The target is an orphan protein from Pseudomonadota, or possibly one domain of it. The binding site is a face of beta strands and their adjoining loops, where hydrophobic side chains lie among many charged ones, mostly acidic.

Target sequence: MNQLLNHLEVWKESKTKIFTCEGYRVNITGEFGDSKKSRYIDIDTDKLVARATLWESGELELEAIDIKSEENAIQKSVVTPALWQLDDELNWWLSEIVIY

Starting minibinder, 81 residues: QSAMSPEERYTYAQQLVLEYEELAEEEEEEEAAEIAEELAEILGMSEEEAEELLESGEAMPLIDKKLRKEMIRRARRKKAA

The binder started out relying mainly on helices 1 and 4. Helix 1 lay against the target's Tyr40, Trp55 and the loop from Phe32 to Lys36. Helix 4 covered the target's Val49, Arg51, Ile65 and Ile67, with salt bridges around that patch. All structures and effects on binding described here were computed from predictions of the interface, not measured. Each round was built on, and compared with, the best design so far, called the parent sequence.

## Round 1: Arg74Leu

Applied to the starting binder, Arg74Leu was predicted to be highly detrimental to binding. Arg74, on helix 4, had formed salt bridges with the target's Asp42 and Asp44, despite lying near target Arg51. Leucine cannot pair with those carboxylates, which probably explains why the variant could not be placed reliably on the target.

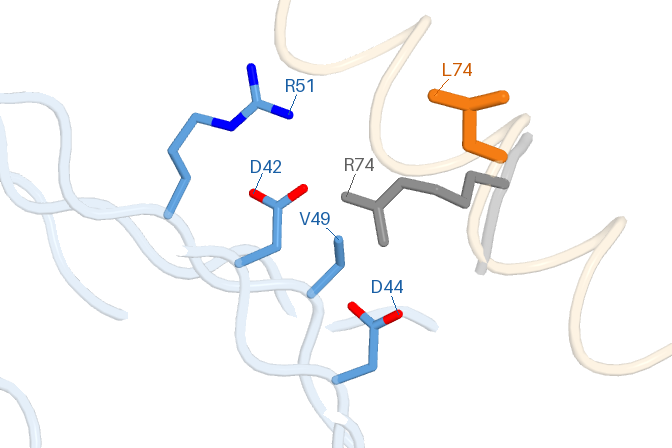
Arg74Leu, with the old side chain in gray, the new one in orange, and target Asp42, Asp44, Val49 and Arg51 in blue. Throughout, dashed lines are the polar contacts of just the one model drawn; the description keeps to bonds found in a majority of the models.

## Round 2: Met71Trp/Lys79Tyr

Met71Trp/Lys79Tyr weakened the modelled affinity. On helix 4, tryptophan kept methionine's packing against target Val49, Arg51 and Ile65 and also reached Glu63. Tyr79 rested against target Thr45 and Asp46 but lacked lysine's hydrogen bond to the Asp46 backbone. Either the added bulk or the missing bond could have been responsible, and some helix 1 contacts shifted too.

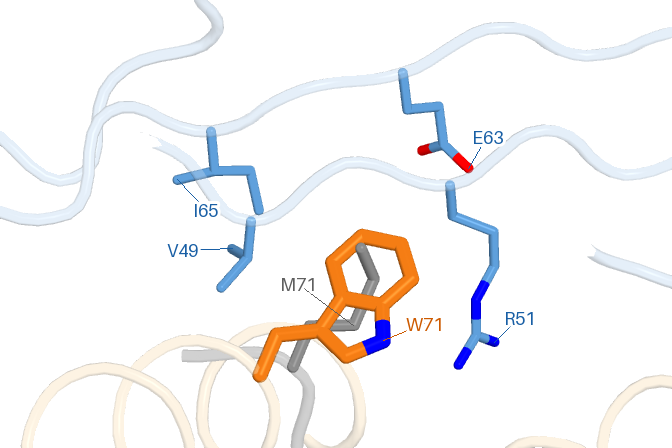
Met71Trp beside target Val49, Arg51, Glu63 and Ile65.

## Round 3: Met71Glu

The computed verdict on Met71Glu was a severely impaired binder. No dependable bound arrangement emerged. Target Arg51 might look like a partner for glutamate, but methionine had also covered target Val49 and Ile65, and stripping water from a carboxylate to put it against those residues was probably too costly.

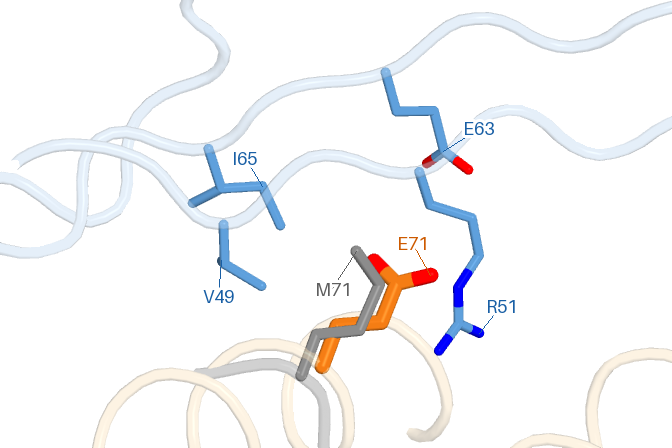
Met71Glu laid onto the parent's pose, with target Val49, Arg51, Glu63 and Ile65.

## Round 4: Arg74Asn

Predicted affinity for the Arg74Asn variant went down. The salt bridges to target Asp42 and Asp44 disappeared, and asparagine found no lasting partner. Next door, the binder's Ala75 and Arg76 lost their packing against target Ile67 and Glu70, respectively. Together with the leucine result, this suggested that the position needed arginine's charge and reach, and that polarity alone fell short.

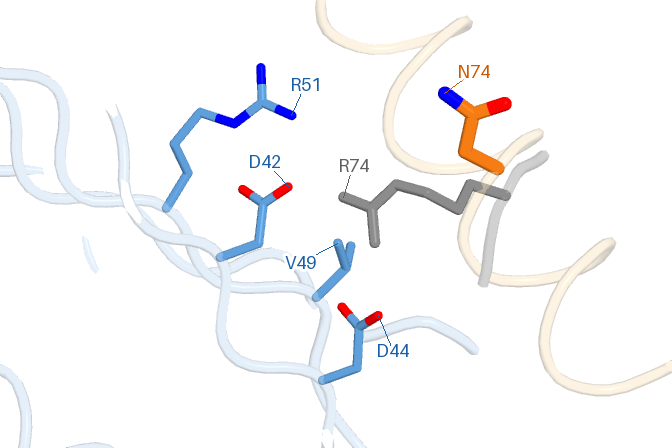
Arg74Asn facing target Asp42, Asp44, Val49 and Arg51.

## Round 5: Ala75Ile

With Ala75Ile installed, the binder was expected to be about equivalent, and the change was not kept. Alanine had touched target Val49 and Ile67, whereas isoleucine touched Val49 and Asp44. Elsewhere on helix 4, Arg76 lost its packing against target Glu70, and Lys79 its bond to the target's Asp46 backbone. The larger side chain apparently just traded contacts.

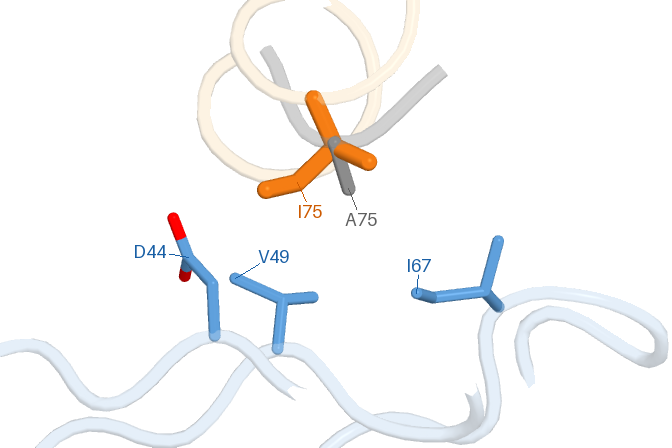
Ala75Ile among target Asp44, Val49 and Ile67.

## Round 6: Arg68Tyr

Arg68Tyr was predicted to be very damaging to binding. This helix 4 arginine had lain along target Ile65 while hydrogen bonding to the target's Asn72 and Glu70 backbone. With tyrosine, the binder's placement became uncertain. A rigid ring presumably could not reproduce the combination of a flexible stalk and a hydrogen-donating tip.

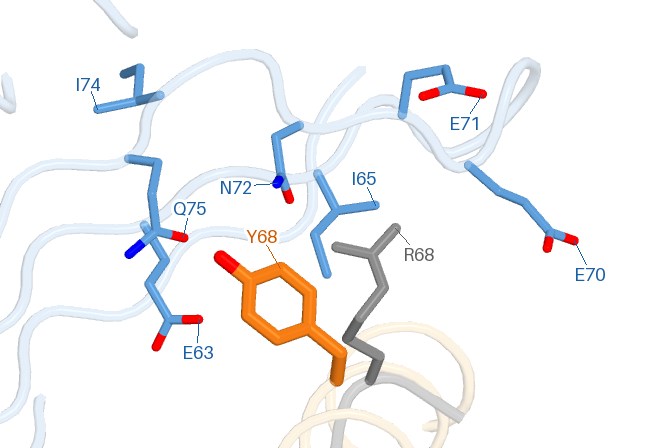
Arg68Tyr laid onto the parent's pose, near target residues including Ile65, Glu70 and Asn72.

## Round 7: Met71Asp

Met71Asp sharply weakened predicted affinity. As with glutamate, removing methionine's packing against target Val49, Arg51 and Ile65 left no trustworthy complex. Two acids of different lengths had fared alike, pointing to a need for a nonpolar side chain here.

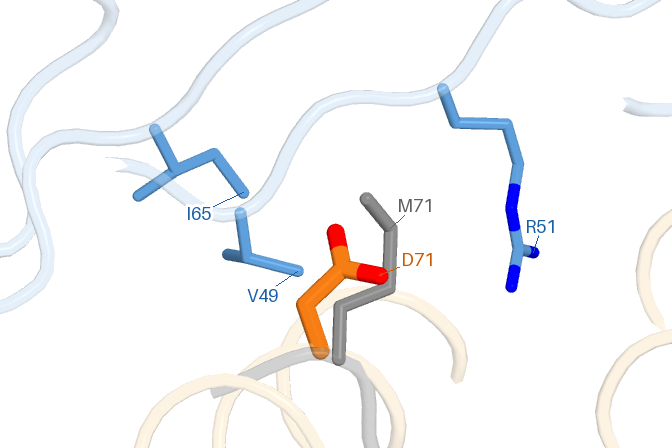
Met71Asp laid onto the parent's pose, with target Val49, Arg51 and Ile65.

## Round 8: Glu8Asp

For Glu8Asp, the modelled verdict was an impaired binder. Glu8, on helix 1, had leaned against target Phe32 and Tyr40. Aspartate stayed on Tyr40 and even hydrogen bonded to it, but no longer reached Phe32, and the binder's Lys79 lost its bond to the target's Asp46 backbone. With the charge unchanged, the shorter side chain was the likely cause.

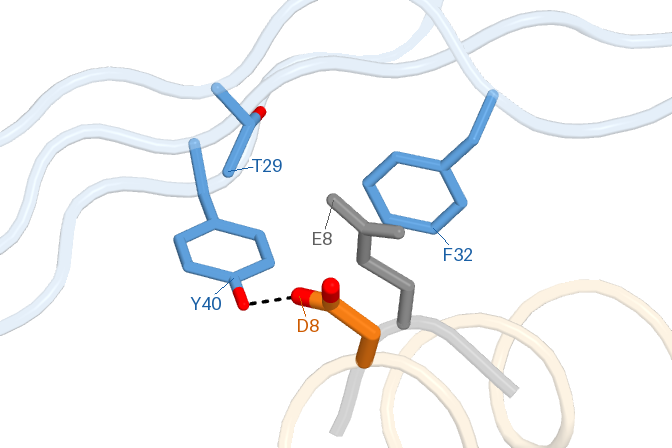
Glu8Asp beside target Thr29, Phe32 and Tyr40.

## Round 9: Gln14Arg

Predicted affinity went up with Gln14Arg, and this variant became the parent sequence. On helix 1, glutamine had only grazed target Trp55, and arginine only grazed target Glu61, so direct contacts explained little. Attraction to the acidic surface may have helped.

The rest of the helix also rearranged its contacts. Gln15 gained a hydrogen bond to target Ser38, and Glu19 engaged target Gly33 and the Asp34 backbone, while Met4 and Glu8 left target Phe32 and Tyr12 left target Gly33.

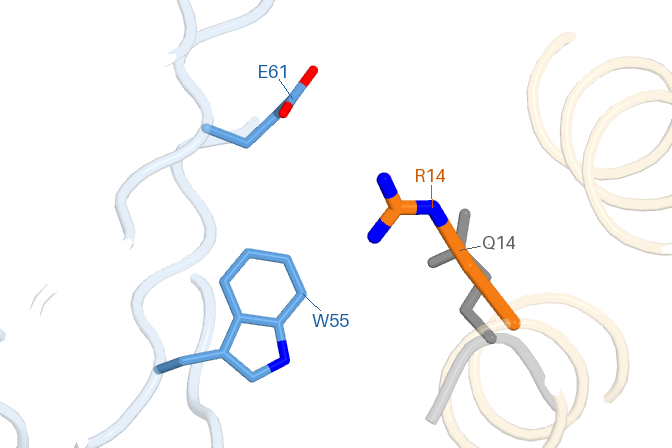
Gln14Arg near target Trp55 and Glu61, with the old binder laid onto the new pose.

## Round 10: Leu18Arg

With Leu18Arg installed, the design was predicted to be a superior binder, so the parent sequence now carried both Arg14 and Arg18. Leucine had packed against target Trp55, whereas arginine formed a salt bridge with target Glu61, plausibly a better use of a position facing an acidic strand. The binder's Met4 and Glu8 also returned to target Phe32, although other helix 1 contacts lapsed, including the bond from Gln15 to target Ser38.

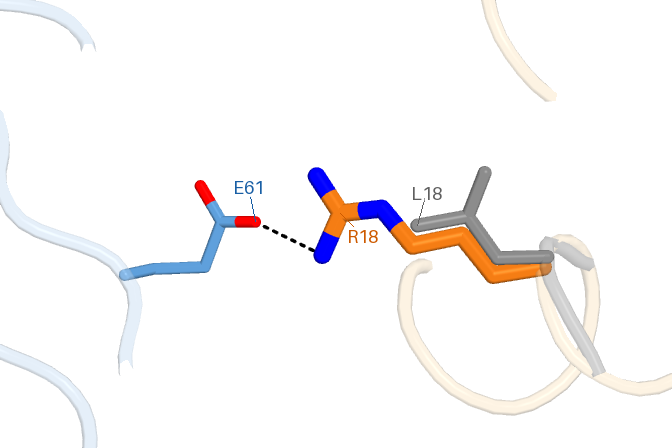
Leu18Arg and target Glu61, with the old binder laid onto the new pose.

## Round 11: Arg14Lys

Applied to this parent sequence, Arg14Lys was predicted to be roughly neutral for binding. By now Arg14 had settled into a salt bridge with target Glu63, and lysine preserved it, though the binder's Asp64 also came near that glutamate. Positive charge seemed to matter more than which residue supplied it. Arginine stayed.

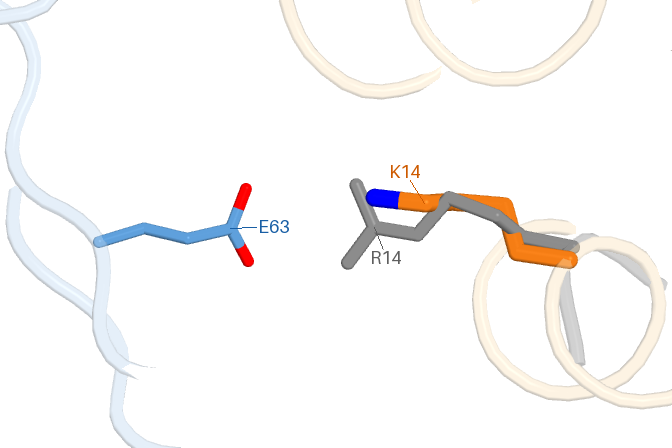
Arg14Lys opposite target Glu63.

## Round 12: Tyr12Leu

Tyr12Leu left computed affinity about where it was and was not adopted. This helix 1 tyrosine had packed against target Gly33, Asp34, Lys36 and Trp55, with hydrogen bonds to Ser35 and the loop backbone. Leucine offered only packing, against target Phe32, Gly33 and Trp55. Hydrophobic contact may have compensated, since hydrogen bonds that compete with water often bring little net gain.

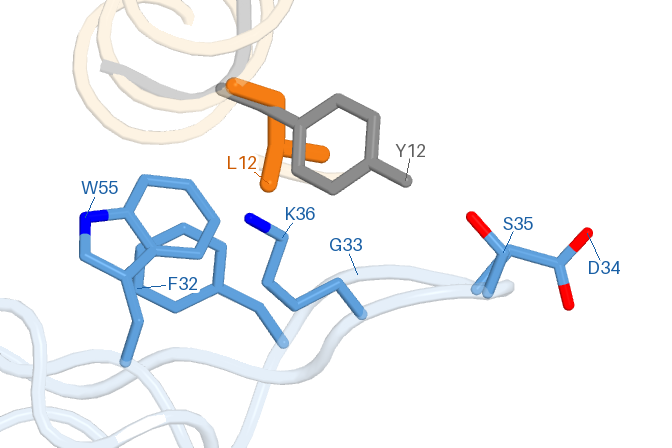
Tyr12Leu against target Trp55 and the loop from Phe32 to Lys36.

## Round 13: Glu7Asp/Lys79Arg

The predicted verdict on Glu7Asp/Lys79Arg was a weaker binder. On helix 1, Asp7 retained the salt bridge to target Arg51 and added packing against it and target Tyr40. On helix 4, Arg79 lay against target Ile67 instead of bonding to the Asp46 backbone. That lost bond may have mattered, but the effects of these charge-preserving changes could not be separated.

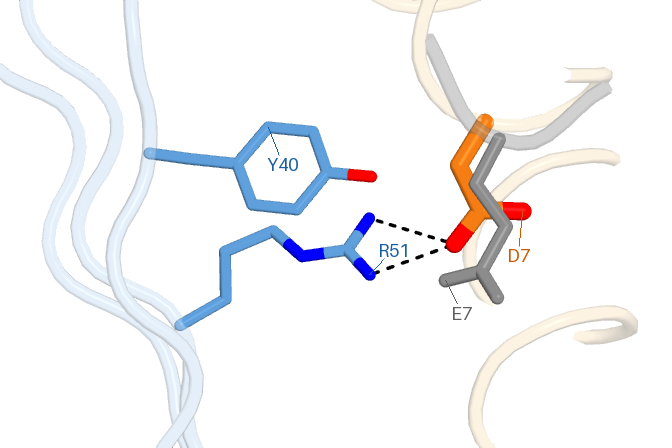
Glu7Asp beside target Tyr40 and Arg51.

## Round 14: Thr11Val/Arg76Leu

Predicted affinity for Thr11Val/Arg76Leu fell steeply. In the parent sequence, Thr11 on helix 1 touched target Phe32, while Arg76 on helix 4 paired with target Glu70 and hydrogen bonded to the Ile67 backbone. The variant had no well-defined position on the target. Leucine can make neither polar interaction, but this round alone could not assign the blame.

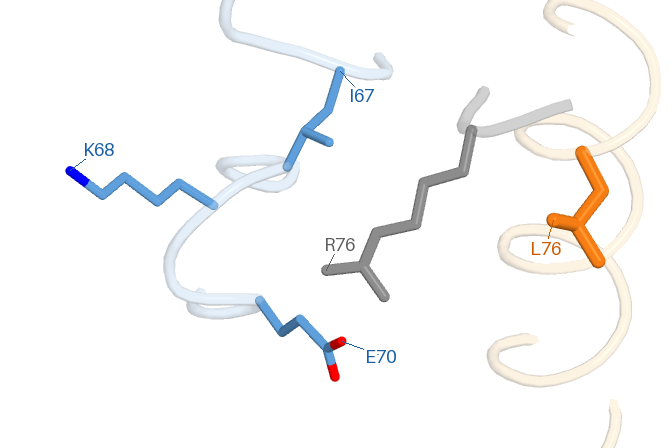
Arg76Leu laid onto the parent's pose, with target Ile67, Lys68 and Glu70.

## Round 15: Arg14Asn/Arg76His

With Arg14Asn/Arg76His installed, the design was expected to be a far inferior binder. Asn14 lost the salt bridge to target Glu63 and held on to nothing else. His76 merely brushed target Ile67, giving up the backbone bond and the pairing with target Glu70. Shortening and largely neutralizing both side chains probably cost more than a new bridge from Arg18 to target Glu59 could repay.

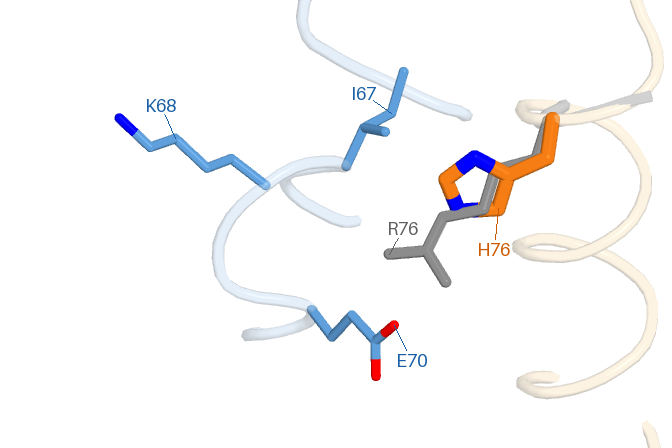
Arg76His near target Ile67, Lys68 and Glu70.

## Round 16: Gln15Ser/Arg74Tyr

Gln15Ser/Arg74Tyr was predicted to be strongly detrimental to binding. Gln15, on helix 1, had packed against target Trp55 and hydrogen bonded to Glu59, while Arg74 had bridged target Asp42 and Asp44. No convincing complex formed without them. The result fitted the earlier replacements of Arg74, though the shorter serine may have contributed.

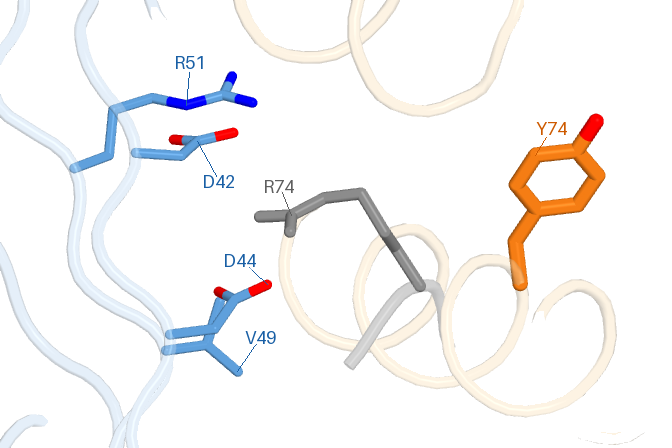
Arg74Tyr facing target Asp42, Asp44, Val49 and Arg51.

## Round 17: Ile42Tyr

Ile42Tyr left modelled affinity essentially unchanged, so the parent sequence stood. This helix 2 isoleucine had made no persistent target contact, whereas tyrosine reached out to hydrogen bond with target Asp34. Meanwhile the binder's Arg14 and Arg18 picked up packing against target Trp55, and Arg18 lost its bridge to target Glu61. The gains and losses may have cancelled.

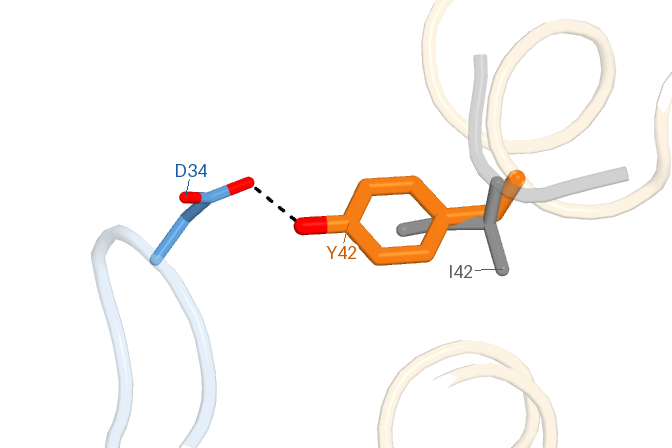
The binder's Ile42Tyr beside target Asp34.

## Round 18: Thr11Val

For Thr11Val alone, the computed verdict was an impaired binder. Valine kept threonine's contact with target Phe32 and added Tyr40 and Trp55, so the contacts did not explain the decline. It was milder than with Thr11Val/Arg76Leu, suggesting that replacing Arg76 had done additional harm there.

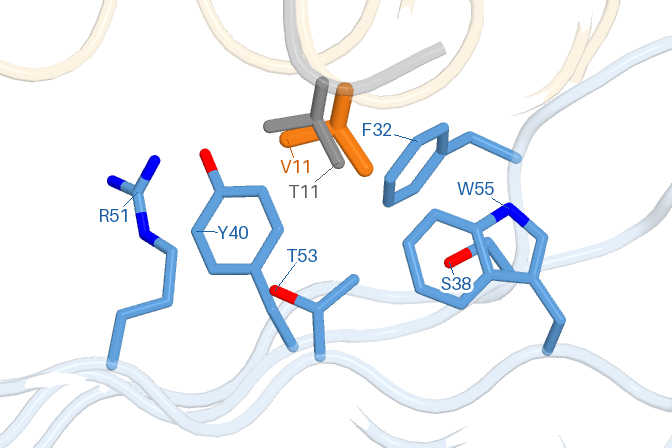
Thr11Val among target residues including Phe32, Tyr40 and Trp55.

## Round 19: Ala75Val/Lys78Glu

Predicted affinity for Ala75Val/Lys78Glu went up, and both helix 4 changes were kept. Valine retained alanine's contacts with target Val49 and Ile67 and added Asp44, whereas isoleucine had earlier given up Ile67. Lys78 had paired with target Asp44 while sitting against the like-charged target Arg25. Glutamate reversed this, bridging to Arg25 while lying near Asp44. Closer packing, a better-placed charge pair or both could account for the gain, since neither change was tried alone.

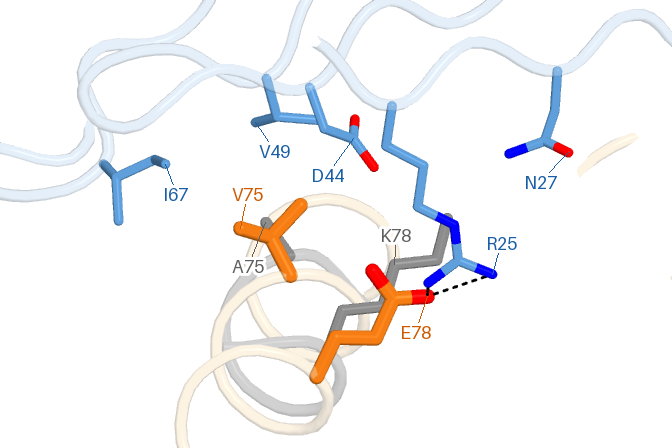
Ala75Val/Lys78Glu with target Arg25, Asn27, Asp44, Val49 and Ile67.

## The resulting design

The best design carried Gln14Arg/Leu18Arg/Ala75Val/Lys78Glu. It was predicted to bind far better than the starting binder, with a confidently modelled interface.

Final sequence: QSAMSPEERYTYARQLVREYEELAEEEEEEEAAEIAEELAEILGMSEEEAEELLESGEAMPLIDKKLRKEMIRRVRREKAA

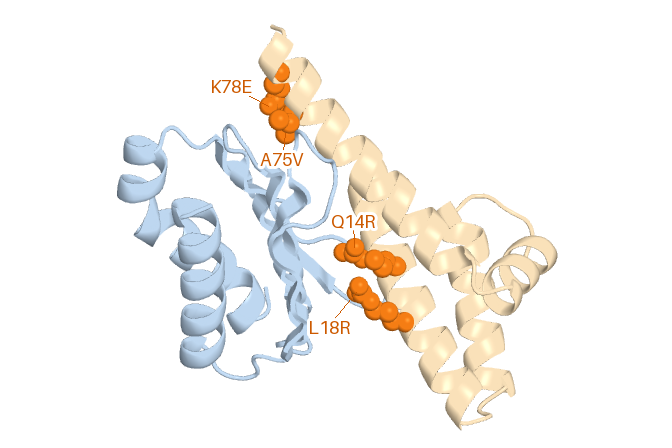
The whole final complex, with the target in pale blue, the binder in pale orange, and the side chains that differ from the start as orange spheres.

The predictions favored a nonpolar core bordered by long, charge-matched side chains. On binder helix 4, that meant methionine at 71 over target Val49, Arg51 and Ile65, next to Ile72 and a modest aliphatic residue at 75. Arginine was preferred at 74 for target Asp42 and Asp44, at 68 along target Ile65, and apparently at 76 for target Glu70 and the Ile67 backbone. Glutamate at 78, facing target Arg25, was favored in combination with Val75.

On binder helix 1, the predictions favored arginine or lysine at 14 for target Glu63, and arginine at 18 for target Glu61. Glu8 and Thr11 were best retained against target Phe32, while position 12 accepted tyrosine or leucine.

The predictions argued most strongly against an acid at binder position 71 and against trading the helix 4 arginines for neutral residues. They also discouraged shortening Glu8 or replacing the hydroxyl of Thr11 with a methyl, even though both changes looked conservative and brought new contacts.